The target was 5-carboxymethyl-2-hydroxymuconate isomerase from Streptomycetaceae.

Target sequence: MPHLTVEYSANTAGSFDPRSLAEDLHQAVVTIAGGRAGGCKTRFVRQDEVYIADGSPHYAMVHLEIALLSGRTAETKRALSAAAIDLLRRHVAPMPRFEVQCSVDIRDLDGDAYARHDEPRTEQ

Starting nanobody, numbered sequentially along the chain: DVQLVESGGGLVQPGGSLRLSCAASGRIEDTYFMGWFRQAPGKEREFIGAILEILRFTYYAVSEKGRFTISRDNSKNTLYLQMNSLRPEDTAVYYCAAFPSPRAGLTGEEGIYWGQGTLVTVSS

Predicted complex (target, then binder):
């Protein structure tokens, strides 16, 4: 059920491998916050039009949102955001001509309003 | 059947440095945190920082000001705490611990392996 969204400016495309990053992020969520790896879903959203700070073209961004069912402590969420920002730093290749601004936000999903349905695979 | 044994404590002058070691015996899952705590006389046990091996992620208490560094030598199954610029208020018993989650490490709850502690005294 954890939903992860990596939103990134187009000038960072190719500076990280989405598959490798997602694998590490899913491990971080499972290990630090609990839950099943099979419930983690990460999506990558490229942003072609951005305006950062004063609009200078040397700015770049990578923003990660992790949405979890509510109930984790502040300490757990702080540990997860620290691990996730460290992963972004390690995965995004150095881009010396850019100031790359990375961020992580942990959000609670309202368990009383959260619904899901899994359609089983019936063919190989 | 995990045992943790701290060493390296002792008397040190203000401004000095000291490196503590924690030798682990038995198998600790790589999903566990390994970290350091301290307890000064008359005070509650205080978290310093920890490593989560499966992510190669190190994090420190929010209150930590960068004087302490945690590292690990996996070939010797040993955790280290490097303490620099020591002050009299750093006088405490220092504990090594292995714990399954960030909350457990902060509260001393179940599932924690503790060492016996090593005394560090900072005094002229």
């Amino acid at each position: 059920m954890p939903h992860l969204t990596v939103e990134y400016s187009a000038n960072t495309a190719g500076s990280f491998d989405p598959r490798s990053l997602a694998e590490d992020l899913h491990q971080a969520v499972v290990t630090i916050a609990g839950g099943r790896a099979g419930g983690c879903k990460t999506r990558f959203v490229r942003q072609d039009e951005v305006y950062i700070a004063d609009g200078s073209p040397h700015y770049a961004m990578v923003h990660l949102e992790i949405a979890l069912l509510s109930g984790r402590t502040a300490e757990t969420k702080r540990a997860l955001s620290a691990a996730a920002i460290d992963l972004l730093r390690r995965h995004v290749a150095p881009m010396p001509r850019f100031e790359v601004q990375c961020s992580v936000d942990i959000r609670d999903l309202d368990g009383d309003a959260y619904a899901r349905h899994d359609e089983p695979r019936t063919e190989q | 059947d995990v045992q943790l044994v701290e060493s390296g404590g002792g008397l040190v002058q203000p401004g000095g440095s000291l490196r503590l070691s924690c030798a682990a015996s038995g198998r600790i899952e790589d999903t566990y945190f390994m970290g350091w705590f301290r307890q000064a006389p008359g005070k509650e046990r205080e978290f310093i920082g920890a490593i989560l091996e499966i992510l190669r992620f190190t994090y420190y208490a929010v209150s930590e000001k960068g004087r302490f560094t945690i590292s690990r030598d996996n070939s010797k199954n040993t955790l280290y705490l490097q303490m620099n610029s020591l002050r009299p208020e750093d006088t405490a018993v220092y504990y090594c611990a292995a714990f399954p989650s960030p909350r457990a490490g902060l509260t001393g709850e179940e599932g924690i392996y503790w060492g016996q502690g090593t005394l560090v005294t900072v005094s002229s």

All structures and effects on binding were computed, and none was tested by experiment.

## Step 1: L55D/P102I

Predicted affinity for L55D/P102I was severely compromised. In the starting binder, Leu55 of CDR2 lay against target Gln27 and Ala28 and made a backbone hydrogen bond to target Arg90, while Pro102 of CDR3 rested on target Thr76 and Ala79. The variant could not be placed reliably. Burying a charged aspartate where leucine had been may have been costly, but this step alone could not separate the two edits.

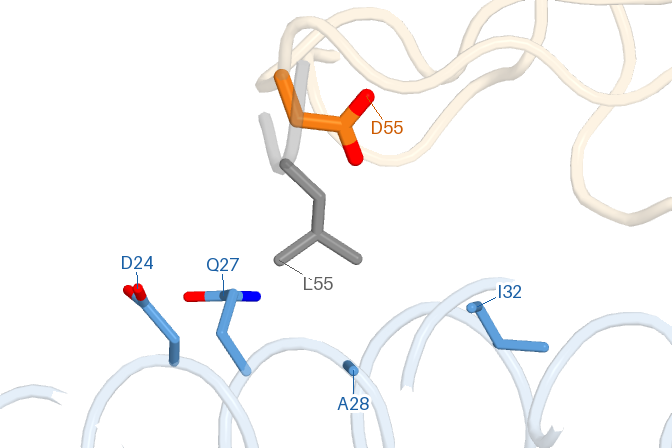
L55D laid onto the earlier pose, with the old side chain in gray, the new one in orange, and target Asp24, Gln27, Ala28 and Ile32 in blue. These views use one predicted model apiece and draw its polar contacts as dashes; the discussion ignores those that don't recur across predictions.

## Step 2: F57Y

F57Y was a large predicted regression from the running best, still the starting design. The binder's Phe57, in CDR2, had covered target Ala82 and Ala83, and with tyrosine no dependable binding geometry emerged. Tyrosine adds only a hydroxyl, so this nonpolar patch of helix may have offered it neither room nor a partner.

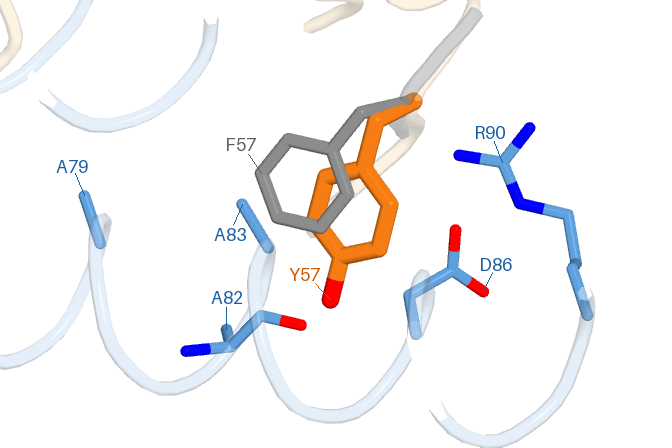
F57Y laid onto the earlier pose, beside target Ala79, Ala82, Ala83, Asp86 and Arg90.

## Step 3: P102I/R103E

The P102I/R103E form of the binder was predicted to grip the target far more tightly. Ile102 kept proline's contacts with target Thr76 and Ala79 and added both packing and a backbone-to-backbone hydrogen bond with target Ile32. Binder Arg103 had only grazed the surface, whereas Glu103 lay against target Arg72 and Thr76, hydrogen-bonded to target Thr73 and Thr76, and joined its backbone to that of Ile32. Elsewhere, binder Phe33 replaced Leu52 against target Ile32, and binder Tyr59 engaged target Glu75.

Replacing proline frees a backbone NH, and glutamate readily accepts hydrogen bonds from threonines, so either edit or both could have helped seat CDR3. Both were carried forward.

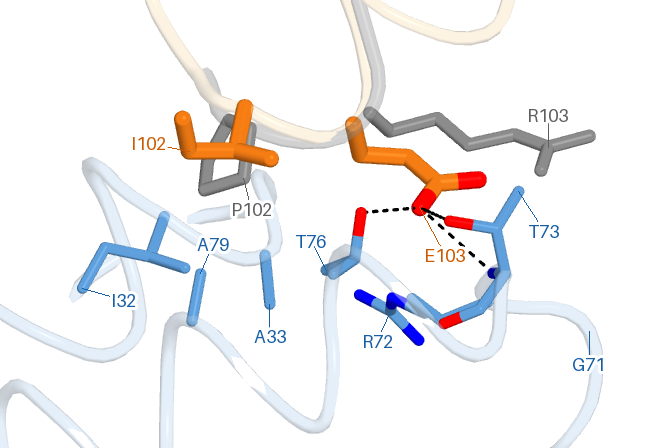
P102I/R103E, with the old binder laid onto the new pose near target Ile32, Arg72, Thr73, Thr76 and Ala79.

## Step 4: I54S/S101Q

When I54S/S101Q was modeled, it appeared to impair binding. In CDR2, serine traded the packing of Ile54 against target Gln27 for a hydrogen bond. In CDR3, Gln101 merely skimmed the target around Val30 to Gly34, much as serine had. Binder Tyr60 gained a backbone hydrogen bond to target Arg78, but Ile102 lost its hold on target Ile32, and Glu103 left target Arg72. The new polar contacts apparently did not repay these losses, though neither edit could be blamed alone.

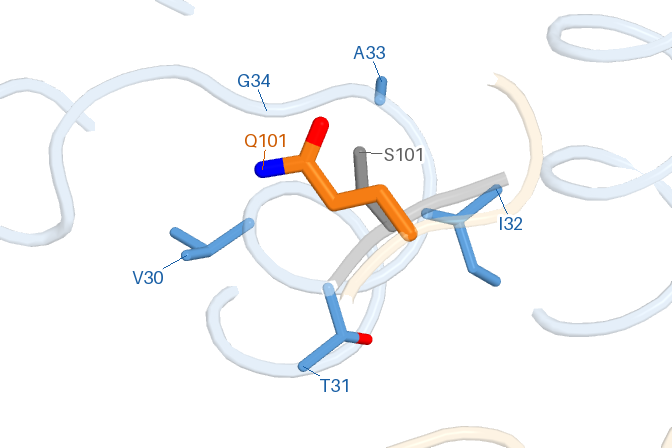
S101Q beside the target stretch from Val30 to Gly34.

## Step 5: F57E/Y59R

For F57E/Y59R, computed affinity fell sharply. Binder Phe57 had contacted target Ile32, Ala82 and Ala83. Its CDR2 neighbor Tyr59 had stretched along target Glu75, Arg78, Ala79 and Ala82, with a hydrogen bond to Glu75. No convincing complex was obtained for the variant, plausibly because charged side chains were poor substitutes for aromatic rings on an alanine-rich surface.

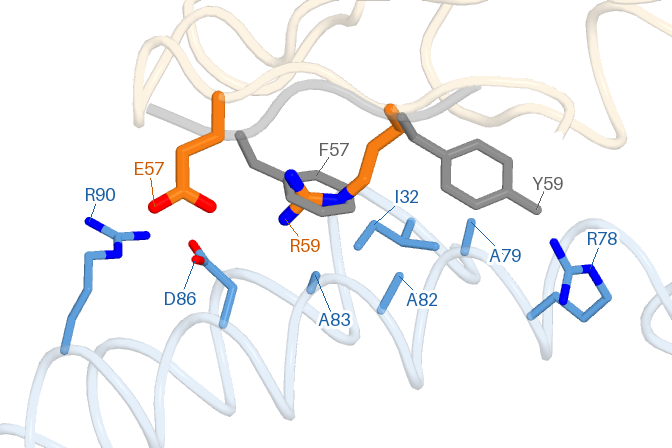
F57E/Y59R laid onto the earlier pose, facing target Ile32, Arg78, Ala79, Ala82 and Ala83.

## Step 6: Y59S/S101E

Y59S/S101E fell far behind the running best in predicted binding. Its placement on the target was uncertain, so only the old contacts offered clues. Serine was probably too short to replace binder Tyr59 along the target helix, and Glu101 brought bulk and charge to a spot where a small serine had brushed target Thr31 and Ile32. Either could have contributed.

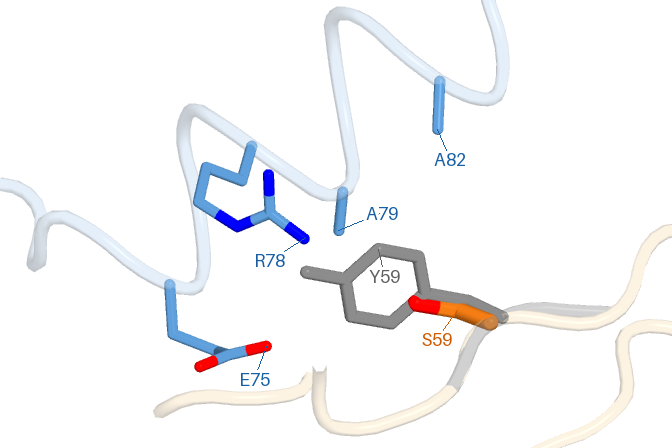
Y59S laid onto the earlier pose, with target Glu75, Arg78, Ala79 and Ala82.

## Step 7: I102T

The I102T form was expected to hold the target less tightly. Binder Ile102 had touched target Ile32, Thr76 and Ala79, but threonine kept no lasting contact, not even the backbone hydrogen bond. Binder Leu52 and Leu55 replaced Phe33 and Phe57 at target Ile32, and Tyr59 lost its hydrogen bond to target Glu75. Threonine also has a backbone NH and a branched side chain, which suggested that isoleucine's larger nonpolar surface mattered.

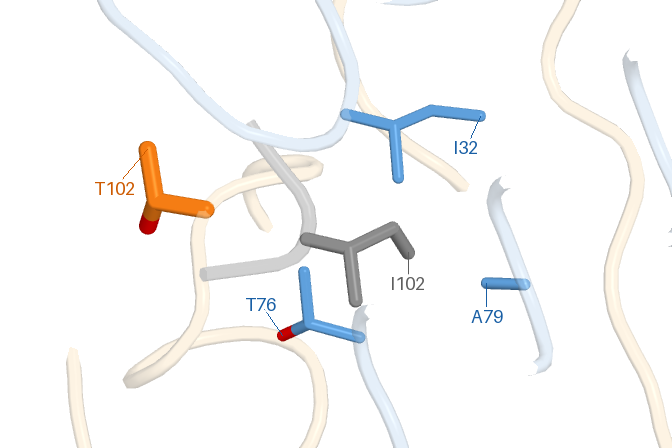
I102T among target Ile32, Thr76 and Ala79.

## Step 8: L106V

In the model, L106V appeared to enhance binding. Leu106 of CDR3 had leaned on target Glu75 alone, while valine met both Glu75 and Thr73. Binder Ile102 also reached target Glu75. The more compact side chain may have let the loop settle closer, and the edit joined P102I/R103E in the running best.

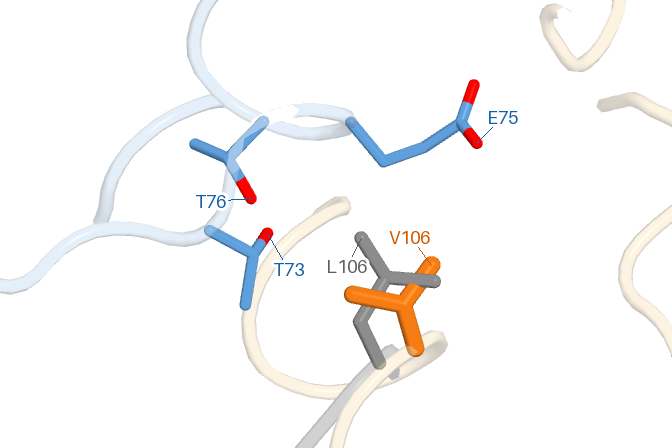
L106V beside target Thr73, Glu75 and Thr76.

## Step 9: V106N

Predicted affinity for V106N was reduced. Asparagine gave up valine's contact with target Thr73 and scarcely reached Glu75. The binder's framework residue Phe47 also left target Glu75, Ile102 left target Ala79, and Glu103 lost its backbone hydrogen bond to target Thr76. Asparagine is close to valine in size, so nonpolar character or branching seemed important even opposite polar residues, whose carbon atoms also offer a packing surface.

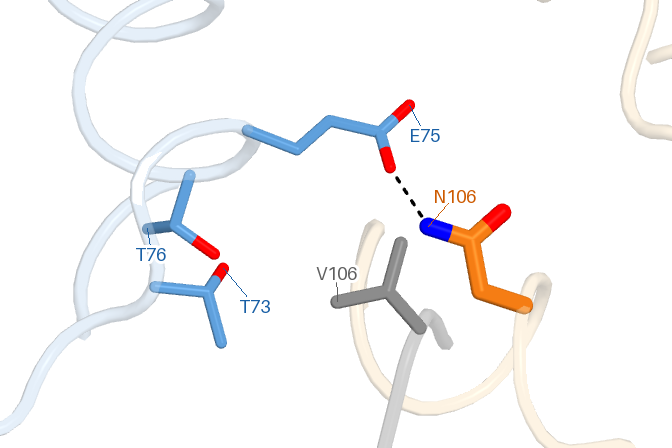
V106N beside target Thr73, Glu75 and Thr76.

## Step 10: T107S

T107S was a computed regression from the running best. Thr107 of CDR3 had made only glancing contact with target Thr73, and serine made none that persisted. Binder Phe47 and Val62 lost, respectively, packing and a backbone hydrogen bond to target Glu75, while Ile102 lost its backbone bond to target Ile32. Threonine's methyl group may have supported the loop's shape, since its direct contact explained little.

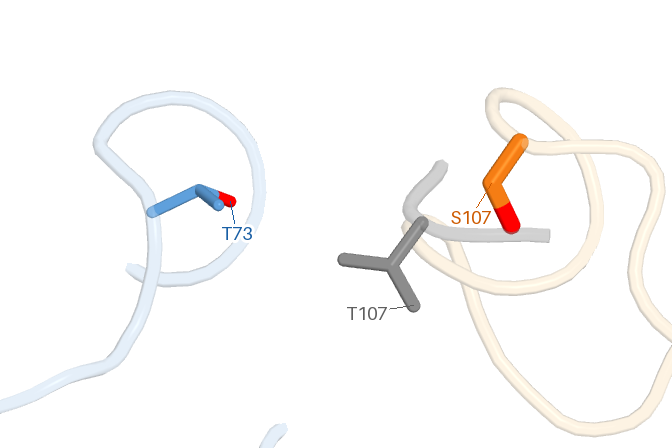
T107S near target Thr73.

## Step 11: F57L

With F57L, the binder's modeled grip weakened. Phenylalanine had spanned target Ile32, Ala82 and Ala83, whereas leucine reached only Ala83. Binder Leu55 also lost a contact with target Asp24. Being hydrophobic was apparently not enough here, and the broad, flat ring seemed necessary to cover the patch.

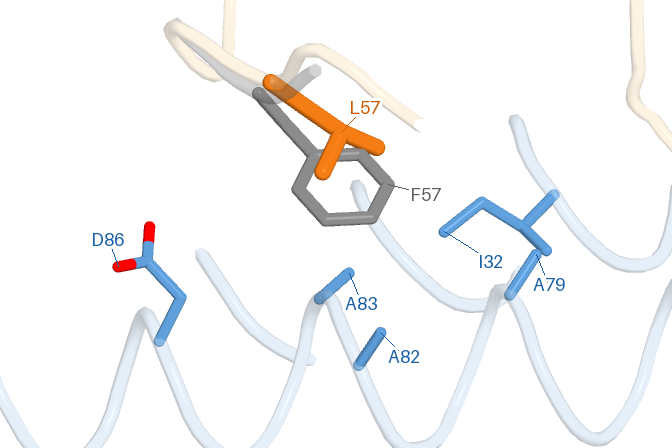
F57L with target Ile32, Ala79, Ala82, Ala83 and Asp86.

## Step 12: Y59R/V106H

Modeling Y59R/V106H indicated greatly impaired binding. Binder Arg59 formed a salt bridge with target Glu75 and a hydrogen bond to the backbone of target Arg78, but it also sat near that arginine's positive charge and lost tyrosine's contact with Ala82. Binder His106 retained target Glu75 but not Thr73, and Phe47, Leu55 and Phe57 of the binder each lost packing. Repulsion and poorer fit probably outweighed the salt bridge, although each edit's share remained unknown.

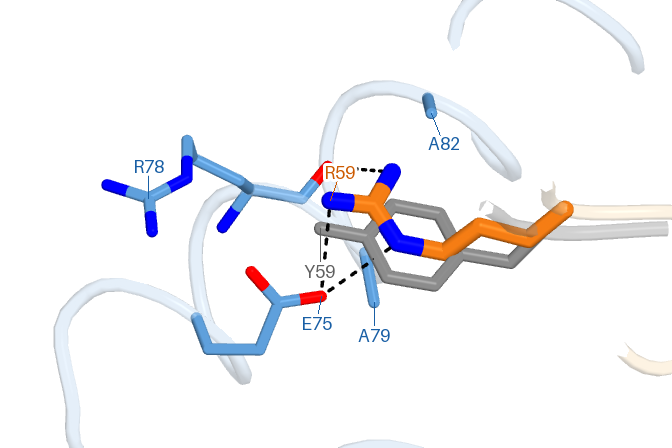
Y59R facing target Glu75, Arg78, Ala79 and Ala82.

## Step 13: S101P

Computed affinity for S101P was compromised. Proline pressed against target Thr31 and Ile32, which serine had only brushed, and binder Leu52, Leu55 and Phe57 gained contacts too. However, binder Phe33 left target Ile32, Phe47 left target Glu75, and Leu55 left target Asp24. The contacts did not clearly explain the result, though proline's rigid backbone may have strained CDR3.

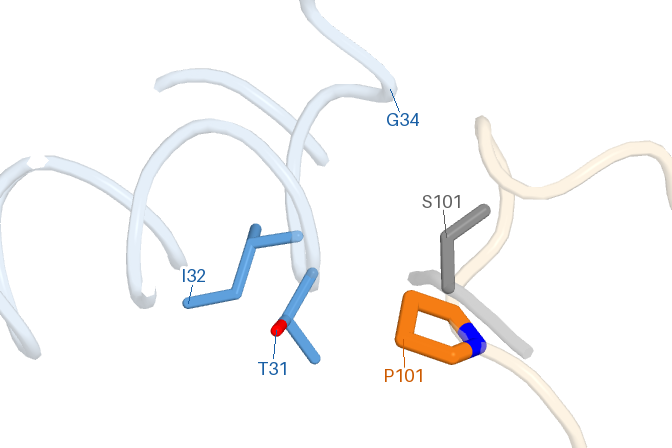
S101P beside target Thr31, Ile32 and Gly34.

## Step 14: L52R

L52R marked a steep predicted decline from the running best. Leu52 of CDR2 had rested on target Thr31, and the arginine variant found no trustworthy position on the target. A long, charged side chain was probably hard to accommodate in the space leucine had filled.

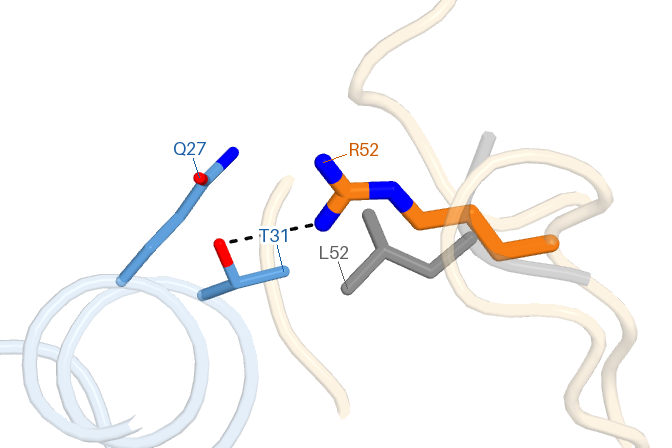
L52R laid onto the earlier pose, near target Gln27 and Thr31.

## Step 15: I54L

The I54L form was predicted to grip about as tightly as the running best. Leucine lay against target Gln27 just as isoleucine had, and binder Ile102 lost its contact with target Glu75 at no evident cost. Binder position 54 seemed to accept either nonpolar shape. The edit was not kept.

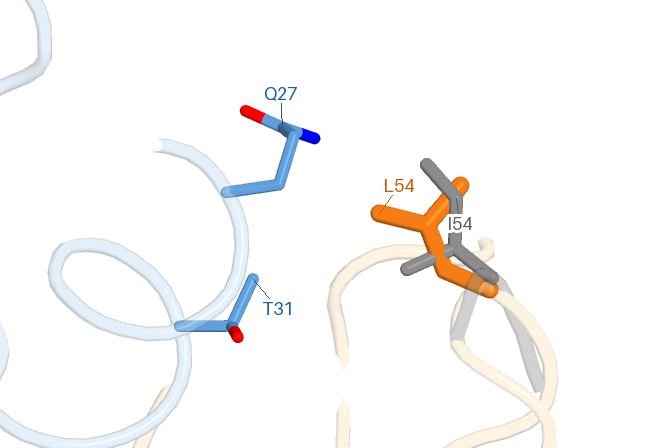
I54L near target Gln27 and Thr31.

## Step 16: T31N/F57I

As modeled, T31N/F57I appeared to weaken binding severely. The binder's Thr31, in CDR1, had sat against the target's own Thr31, while asparagine only grazed that residue and target Gln27. Binder Ile57 kept target Ala83 but lost Ile32 and Ala82. Binder Ile54 and Val106 also lost contact with target Gln27 and Thr73, respectively. The pattern at position 57 echoed F57L, but T31N may have added to the damage.

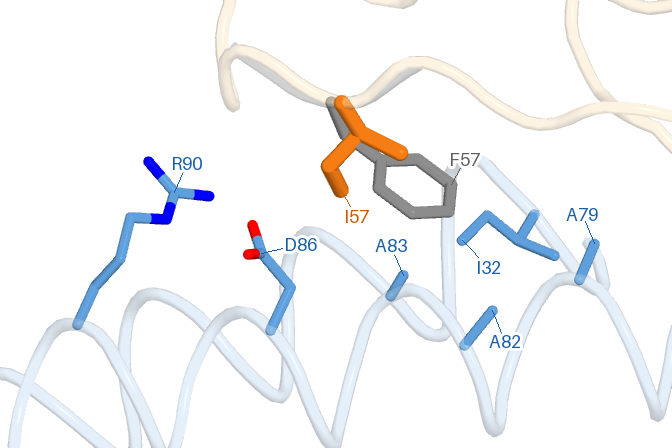
F57I with target Ile32, Ala82, Ala83 and nearby helix residues.

## Step 17: F33W

Predicted affinity for F33W was improved. Phe33 of CDR1 had contacted target Ile32. Tryptophan kept that contact, extended over target Thr31 and hydrogen-bonded to its backbone, probably through the indole NH that phenylalanine lacks. Binder Ile102 gained a backbone bond to target Thr31 while leaving Glu75, and Glu103 reached target Ala33. Binder Phe57 exchanged target Ile32 for Asp86, and Leu55 left target Asp24. The larger ring and added hydrogen bonds apparently outweighed the losses, and the edit was kept.

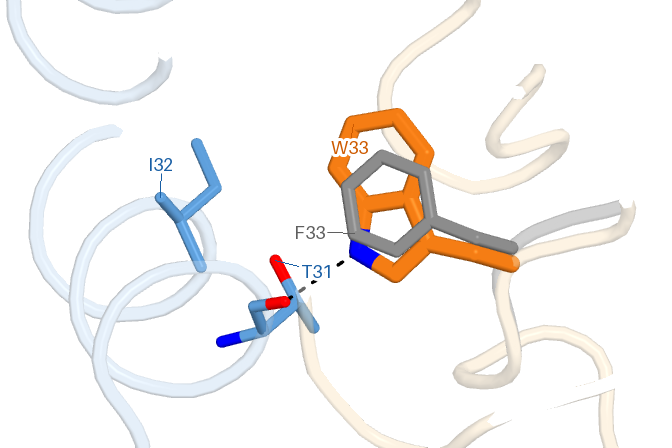
F33W against target Thr31 and Ile32.

## What the predictions favored

The best design overall carried F33W/P102I/R103E/L106V. Its interface was modeled with confidence, and its predicted binding was far better than that of the start.

Final sequence: DVQLVESGGGLVQPGGSLRLSCAASGRIEDTYWMGWFRQAPGKEREFIGAILEILRFTYYAVSEKGRFTISRDNSKNTLYLQMNSLRPEDTAVYYCAAFPSIEAGVTGEEGIYWGQGTLVTVSS

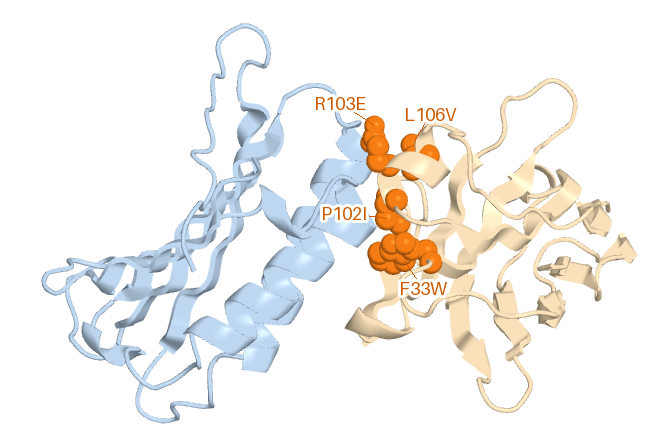
The final complex, with the target in pale blue, the binder in pale orange and the side chains of F33W/P102I/R103E/L106V as orange spheres.

Around target Thr31 and Ile32, the predictions favored nonpolar packing combined with hydrogen bonds to the target's backbone, supplied by tryptophan at binder position 33 and isoleucine at 102, with Leu52 adding packing. Binder Glu103, introduced only alongside Ile102, provided hydrogen bonds to target Thr73 and Thr76. Along the target helix from Glu75 to Asp86, the preferred binder residues were a compact valine at 106, tyrosine at 59 and an unsubstituted phenyl ring at 57, supported by framework Phe47, Tyr60 and Val62. Near target Gln27, binder Leu55 was retained, and either isoleucine or leucine served at 54.

The predictions disfavored every replacement tried for binder Phe57, as well as polar residues at 102 or 106, arginine at 52, proline at 101 and serine at 107. Charges at 55 and 59 also fared poorly, though only in paired edits. Overall, new polar contacts were favored when they added to the packing against this target, and not when they took its place.